# Fitting a minibinder to Plasmodium IF-3

The starting design is a 64-residue, three-helix minibinder that sits against translation initiation factor IF-3 from Plasmodium, possibly a single domain of it. All structures and binding effects here are computed, not measured.

Target: MKQLKMKSENKTVKQLRITPRIGANDLLIKINSAKQFLIGRHRVKFILTLKGREYTNIENVKKIFNKISEELKPYGNSETMRHSGNVVSQLFNLKAKKKN

Starting design: SEYEELRRELRRVLRELERAIREAGSNVEEEVYDVANIAKATLREGDPDLIRAMIRNIREILDN

Folding the sequences together gives this model.
């Protein structure tokens, strides 16, 4: 009996850059791009760079990443959000669901 | 419409994939289950480009 398996293809990490002031429509466009990459079996990394006084908007940044995670939940798993210097990022991977 | 035709095709290939998963039992690569779940989400909320990509992925699994 033949095994059900994915075809082989080049897998990379796709980067999507966002800002704390990203508009709702622009964010949905980025999220849709992430969905396409995850369907194509790529990993996706969202990168947000804080500038100047944007450090005072950390709660809004968390809300943005939470929305991204919720929207991508059917498509993949998030790794722990990373905050290093002025960069906040989060990596998204596909995960296996329950077998059988 | 073309959109409705795409959704109908995705539904058809998803049913085929779910049947193939049941028949293969333990002989299913873990990532195939991810495709099935993503296809369900794509059927609910996907635009035509996402639907086309998902149909292609499912067909490749079934033809593999």
């Amino acid at each position: 009996m033949k095994q059900l398996k994915m075809k082989s293809e080049n897998k990379t990490v796709k980067q999507l850059r966002i800002t704390p002031r990203i508009g709702a429509n622009d964010l949905l466009i980025k999220i849709n791009s992430a969905k396409q990459f995850l369907i194509g079996r790529h990993r996706v990394k969202f990168i947000l760079t804080l500038k100047g006084r944007e450090y005072t908007n950390i709660e809004n940044v968390k809300k943005i990443f939470n929305k991204i995670s919720e929207e991508l939940k059917p498509y993949g798993n998030s790794e722990t959000m990373r905050h290093s210097g002025n960069v906040v990022s989060q990596l998204f991977n596909l995960k296996a669901k329950k077998k059988n | 419409s073309e959109y409705e035709e795409l959704r109908r095709e995705l539904r058809r290939v998803l049913r085929e994939l779910e049947r193939a998963i049941r028949e293969a039992g333990s002989n299913v690569e873990e990532e195939v289950y991810d495709v099935a779940n993503i296809a369900k989400a794509t059927l609910r909320e996907g635009d035509p480009d996402l639907i086309r990509a998902m149909i292609r992925n499912i067909r490749e699994i079934l033809d593999n």

The binder's first helix and the following loop hold target Leu4, with backbone hydrogen bonds from Asn27 and Glu29. Its second helix runs past target Met6, Lys95 and Ala96 toward Pro74 and Tyr75. Its third lies against the target helix bearing Lys35, Gln36 and Ile39.

## 1. What does p.Asn64Gln do at the binder's tip?

Binder Asn64 hydrogen-bonds to target Lys2 and the backbone of Lys5. Lengthening it is predicted to be neutral. Gln64 keeps only the Lys5 bond, and binder Asp47 loses its bond to target Asn32, so neither lost bond seems essential.

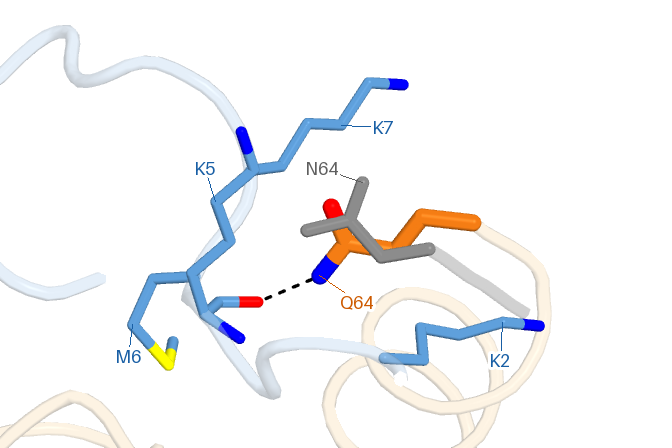
p.Asn64Gln near target Lys2 and Lys5, with the old side chain gray, the new one orange and target residues blue. In every panel, a dashed line is a polar contact in that particular model; a bond that most other predictions lack is treated as absent in the text.

## 2. How do p.Ala41Pro and p.Asp47Leu fare together?

Binder Ala41 rests on target Pro74, while Asp47 hydrogen-bonds to target Asn32. The pair is predicted to bind far worse, and the complex cannot be modelled with confidence. Proline may disrupt the second helix, though leucine also removes a polar loop residue and could share the blame.

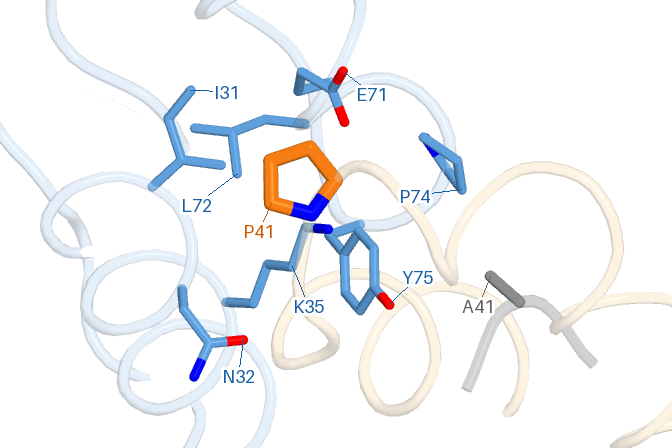
p.Ala41Pro, overlaid on the earlier design's pose, near target Pro74 and Tyr75.

## 3. What about p.Glu30Phe with p.Asp49Asn?

Binder Glu30 grazes target Ala96 and Lys99, and Asp49 grazes target Gln36. Predicted affinity is about the same. Phe30 lies against target Lys97, and Asn49 remains peripheral. Binder Glu45 gains a hydrogen bond to target Tyr75 while Glu31 loses its salt bridge to target Arg41, changes that may offset each other.

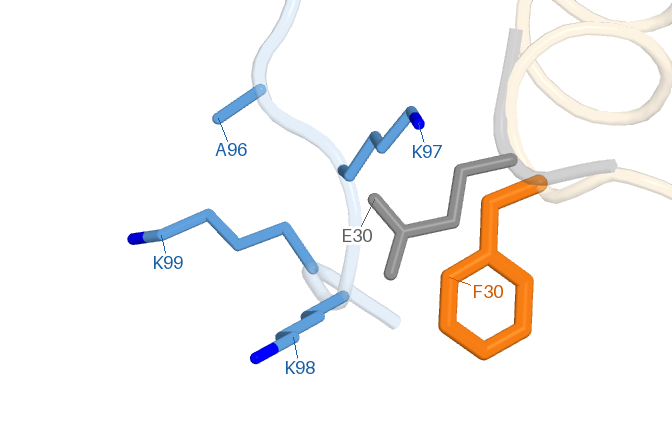
p.Glu30Phe beside target Ala96 through Lys99.

## 4. What follows from p.Thr42Val and p.Asp49Ser?

Binder Thr42 only brushes target Ile39 and Tyr75, as Asp49 does Gln36. Predicted affinity is higher, and both replacements enter the best design so far.

Val42 packs against target Tyr75, Ser49 hydrogen-bonds to target Gln36, and the bond from binder Glu45 to Tyr75 appears again. Swapping threonine's hydroxyl for a methyl plausibly suits the aromatic ring, but the two replacements cannot be credited separately.

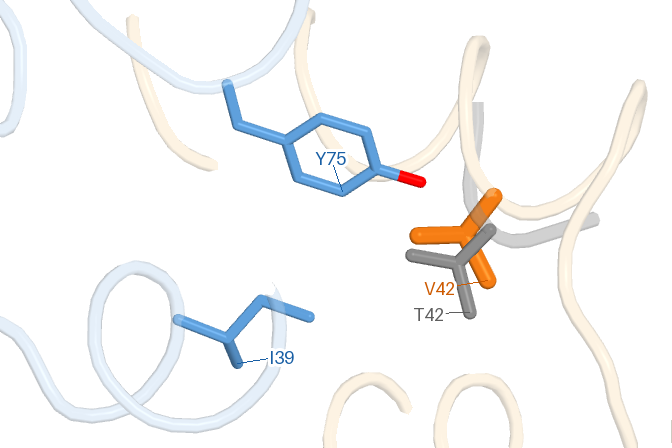
p.Thr42Val with target Ile39 and Tyr75.

## 5. Does the loop take p.Val28Met?

Binder Val28 touches target Leu4. Methionine is predicted to be harmless but is not kept. It also touches Leu4, while binder Ile21 loses that contact, suggesting that the packing is merely redistributed.

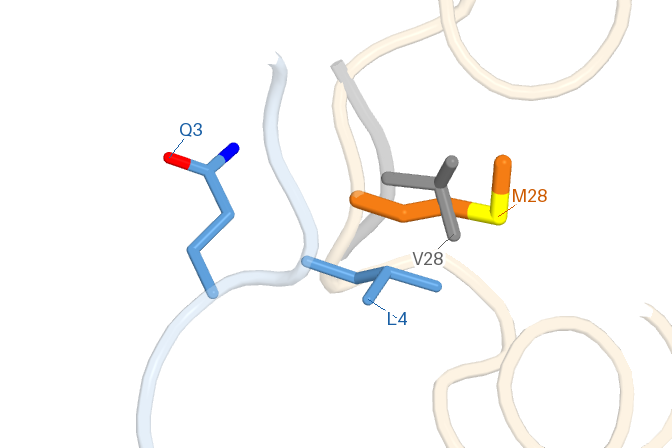
p.Val28Met near target Gln3 and Leu4.

## 6. What happens when p.Glu29Asp shortens an acid?

Binder Glu29 pairs backbones with target Leu4, lies against Lys5 and hydrogen-bonds to the Met6 backbone. The replacement is predicted to be beneficial and joins the best design so far.

Asp29 keeps these contacts, while binder Glu31 loses a salt bridge to target Lys11 and Val32 leaves target Lys5. The contacts do not explain the gain. Aspartate often caps the start of a helix, so it might steady the one that follows.

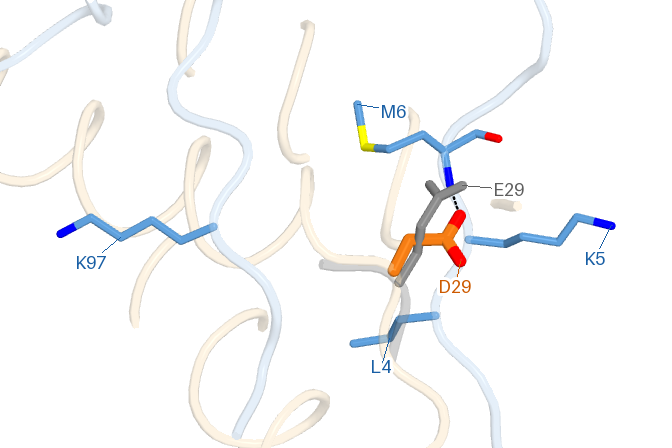
p.Glu29Asp alongside target Leu4, Lys5 and Met6.

## 7. How does the binder respond to p.Glu23Met and p.Ile38Leu?

In the best design so far, Glu23 forms a salt bridge with target Lys2, and Ile38 meets target Tyr75. This combination is predicted to bind worse.

Met23 finds no lasting partner. Leu38 reaches target Ile39 as well as Tyr75, but binder Glu45 loses its links to target Lys35 and Tyr75. Either the missing charge or the reshaped packing could be responsible.

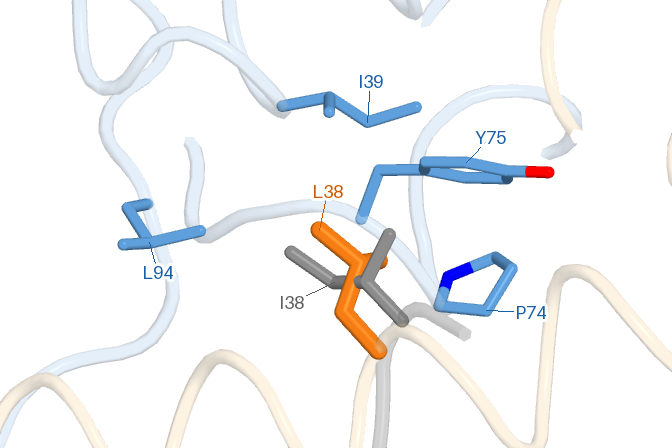
p.Ile38Leu near target Ile39, Pro74 and Tyr75.

## 8. Does reach matter in p.Glu31Asp?

Binder Glu31 touches target Met6 and forms a salt bridge with Arg41. With aspartate, predicted affinity is lower.

Asp31 still touches Met6 but pairs with target Lys11, perhaps being too short for Arg41. That is at most a partial explanation, since design 3 loses the Arg41 bridge at no net cost.

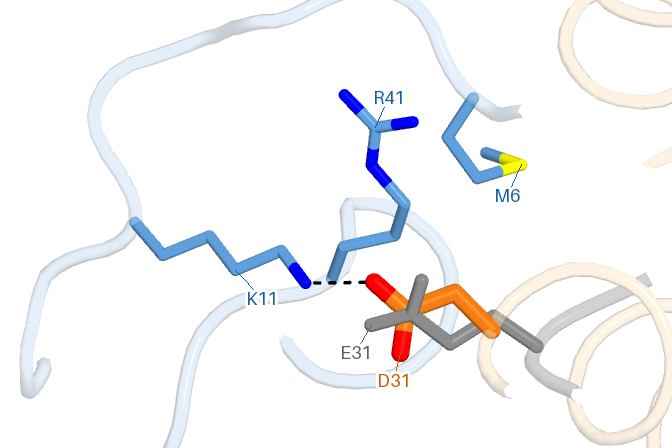
p.Glu31Asp with target Met6, Lys11 and Arg41.

## 9. And the same shortening in p.Glu30Asp?

Binder Glu30 now lies against target Lys97 and Lys98, hydrogen-bonding to the latter's backbone. The change is predicted to be neutral. Asp30 retains only the Lys97 contact, so the Lys98 bond appears dispensable.

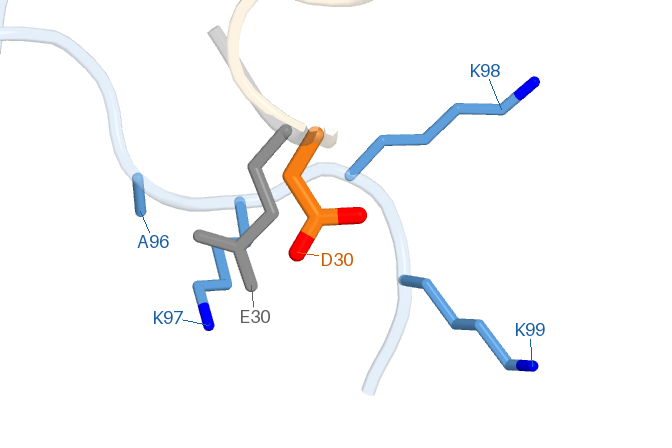
p.Glu30Asp beside target Lys97 and Lys98.

## 10. What comes of two rings, p.Glu30Phe and p.Leu50Tyr?

Binder Glu30 contacts target Lys97 and Lys98, while Leu50 nestles against target Lys35, Gln36 and Ile39. Together the replacements are predicted to be strongly deleterious.

Phe30 moves to target Ala96. Tyr50 keeps leucine's partners and adds a hydrogen bond to the backbone of target Asn32. Because Phe30 is tolerated in design 3, suspicion falls on tyrosine's bulk, although Tyr50 is never tried alone.

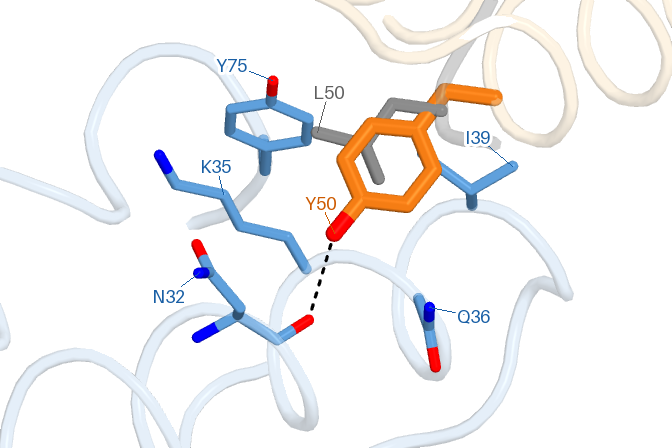
p.Leu50Tyr against target Asn32, Lys35, Gln36 and Ile39.

## 11. How does p.Val28Met behave next to Asp29?

Binder Val28 still touches target Leu4, now with a shorter neighbor. Predicted affinity is again essentially unchanged. Met28 makes the same contact, so either hydrophobic side chain seems adequate.

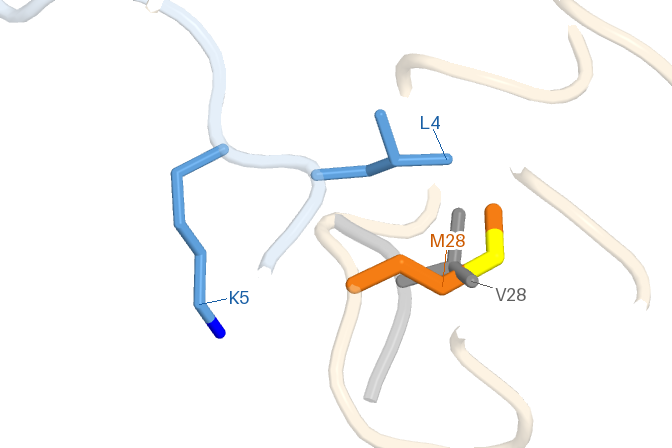
p.Val28Met near target Leu4 and Lys5.

## 12. Does p.Ser26Asn register?

Binder Ser26 sits in a loop without any lasting target contact. Asparagine is predicted to be harmless. It finds no partner either, which probably accounts for the indifference.

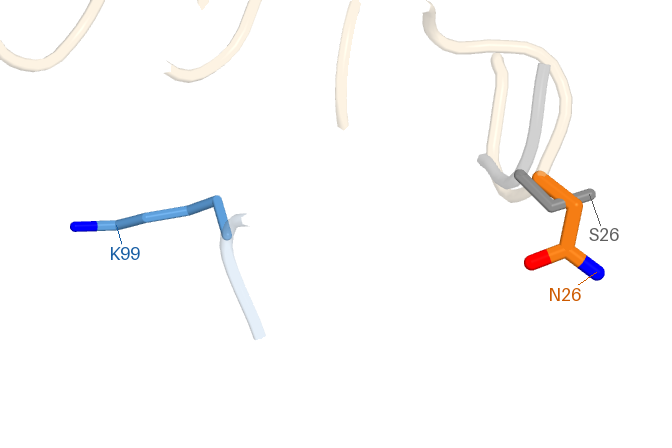
p.Ser26Asn shown with target Lys99.

## 13. What do p.Ser26Trp and p.Glu45Trp bring?

Binder Ser26 has no steady partner, whereas Glu45 forms a salt bridge with target Lys35 and a hydrogen bond to Tyr75, despite sitting near the like-charged target Glu71. Predicted affinity is much lower.

Trp26 stays clear of the target, and Trp45 trades those polar links for packing on target Pro74. That trade is the likelier cause, but an effect of Trp26 on the loop cannot be excluded.

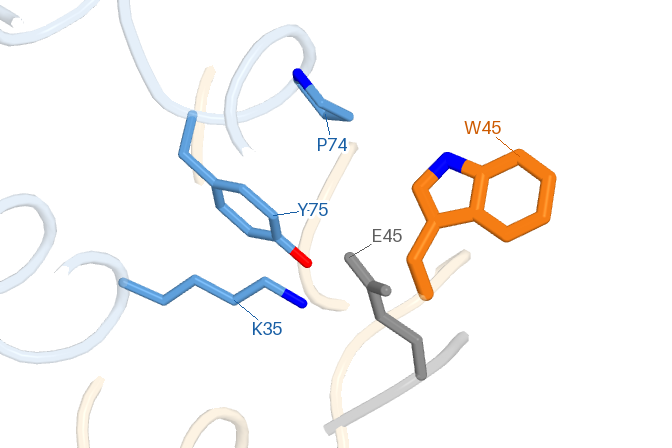
p.Glu45Trp near target Lys35, Pro74 and Tyr75.

## 14. What if p.Glu30Leu removes the charge?

Binder Glu30 meets target Lys97 and Lys98. The leucine version is predicted to bind about as well. Leu30 touches target Lys99 instead, suggesting that this lysine-rich tail adapts to quite different side chains.

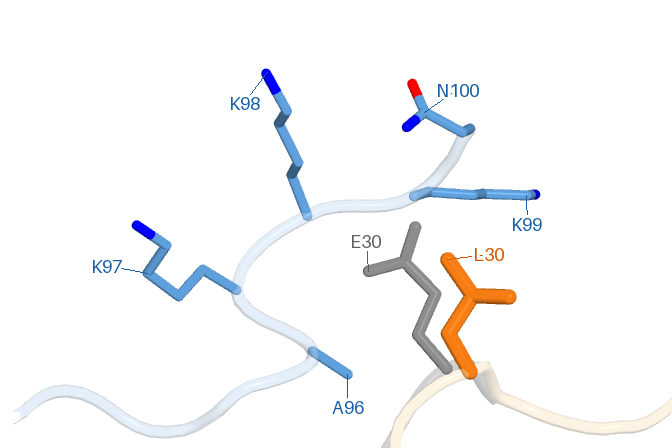
p.Glu30Leu beside target Ala96 through Asn100.

## 15. What is the effect of p.Tyr33Arg?

Binder Tyr33 touches target Lys99 in the starting design but has no steady partner by now. Arginine is predicted to be harmful.

Arg33 makes no lasting contact either, so direct interactions do not explain the loss. A positive charge may be unwelcome near the target's lysine-rich tail.

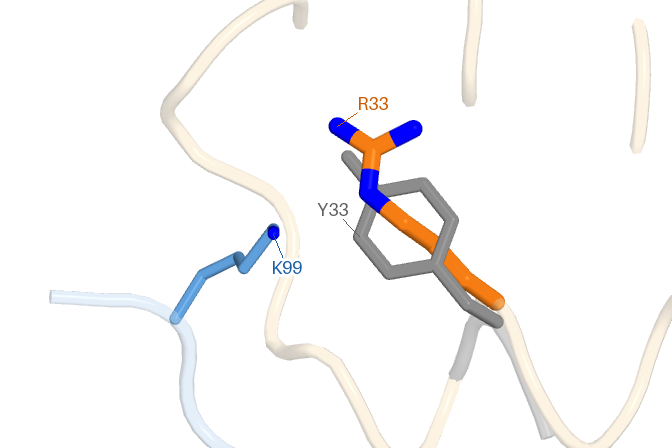
p.Tyr33Arg shown with target Lys99.

## 16. What does a longer side chain do in p.Asn57Arg?

Binder Asn57 hydrogen-bonds to the backbone of target Ile39. The replacement is predicted to be neutral.

Arg57 keeps that bond, adds one to the target Gly40 backbone and forms a salt bridge with target Glu9. It also presses against the positive target Arg41, and repulsion may cancel the gains.

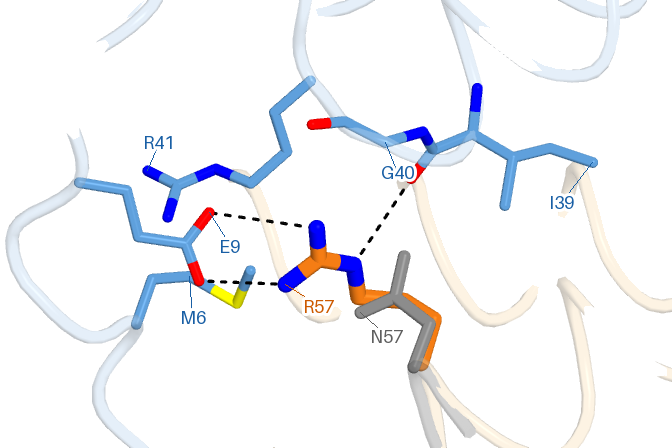
p.Asn57Arg among target Glu9, Ile39, Gly40 and Arg41.

## 17. How does the polar p.Val35Gln sit?

Binder Val35 packs against target Met6. Predicted affinity is much higher, and Gln35 becomes part of the best design so far.

Glutamine still touches Met6. Binder Asn57 joins it there as Val32 shifts to target Lys5, and Asp29 moves its hydrogen bond from target Met6 to Gln3. Similar shifts occur in design 10, so they do not explain the gain. Glutamine may fit around the methionine better, and it generally favors helices more than valine does.

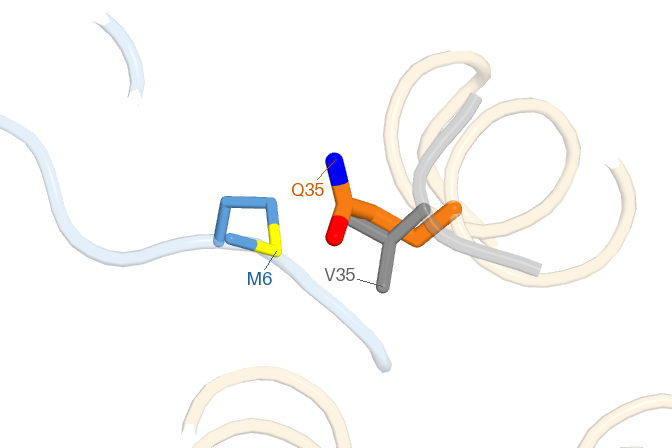
p.Val35Gln against target Met6.

## 18. What results from p.Val42Met with p.Ile61Ala?

Binder Val42 rests on target Tyr75, and Ile61 on target Leu4 and Met6. The design is predicted to bind much worse.

Met42 reaches target Ile39 as well as Tyr75, while Ala61 keeps only Met6. Binder Ala24, Ala41 and Glu45 lose contacts with target Leu4, Pro74 and Lys35, respectively. Thinner packing at Leu4 and crowding near Tyr75 are both plausible causes.

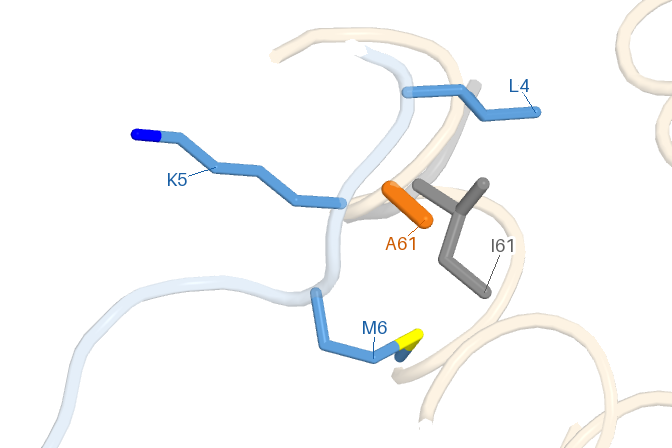
p.Ile61Ala near target Leu4, Lys5 and Met6.

## What this target wants from a binder

Design 17 is the best overall, carrying p.Glu29Asp, p.Val35Gln, p.Thr42Val and p.Asp49Ser. It is predicted to bind far better than the start, with a confidently modelled interface.

Final design: SEYEELRRELRRVLRELERAIREAGSNVDEEVYDQANIAKAVLREGDPSLIRAMIRNIREILDN

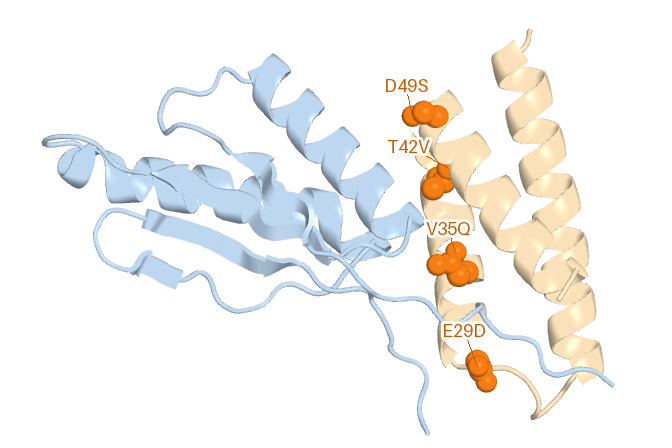
The final complex, with the target pale blue, the binder pale orange and side chains that differ from the start as orange spheres.

At the target's N-terminal segment, the predictions favor hydrophobic cover for Leu4, supplied by binder Ala20, Ala24, Val28, Val32 and Ile61, and backbone pairing through Asn27 and Asp29. The clearest single preferences in the binder are glutamine at 35 against target Met6, aspartate at 29 and glutamate at 31 near target Arg41.

On the target's helices, they favor compact nonpolar binder residues: Ile38, Ala41 and Val42 around target Tyr75, and Leu50 against target Ile39. Binder Glu45 supplies polar links to target Lys35 and Tyr75. Support for these choices comes from paired replacements, as it does for Ser49, whose bond to target Gln36 is not evident in the final model.

Binder positions 28 and 30 look tolerant, and Asn26, Arg57 and Gln64 make little predicted difference. The predictions argue against binder Asp31 and Arg33 and, with less certainty about individual blame, against proline at 41, large rings at 45 or 50, and trimming Ile61 to alanine.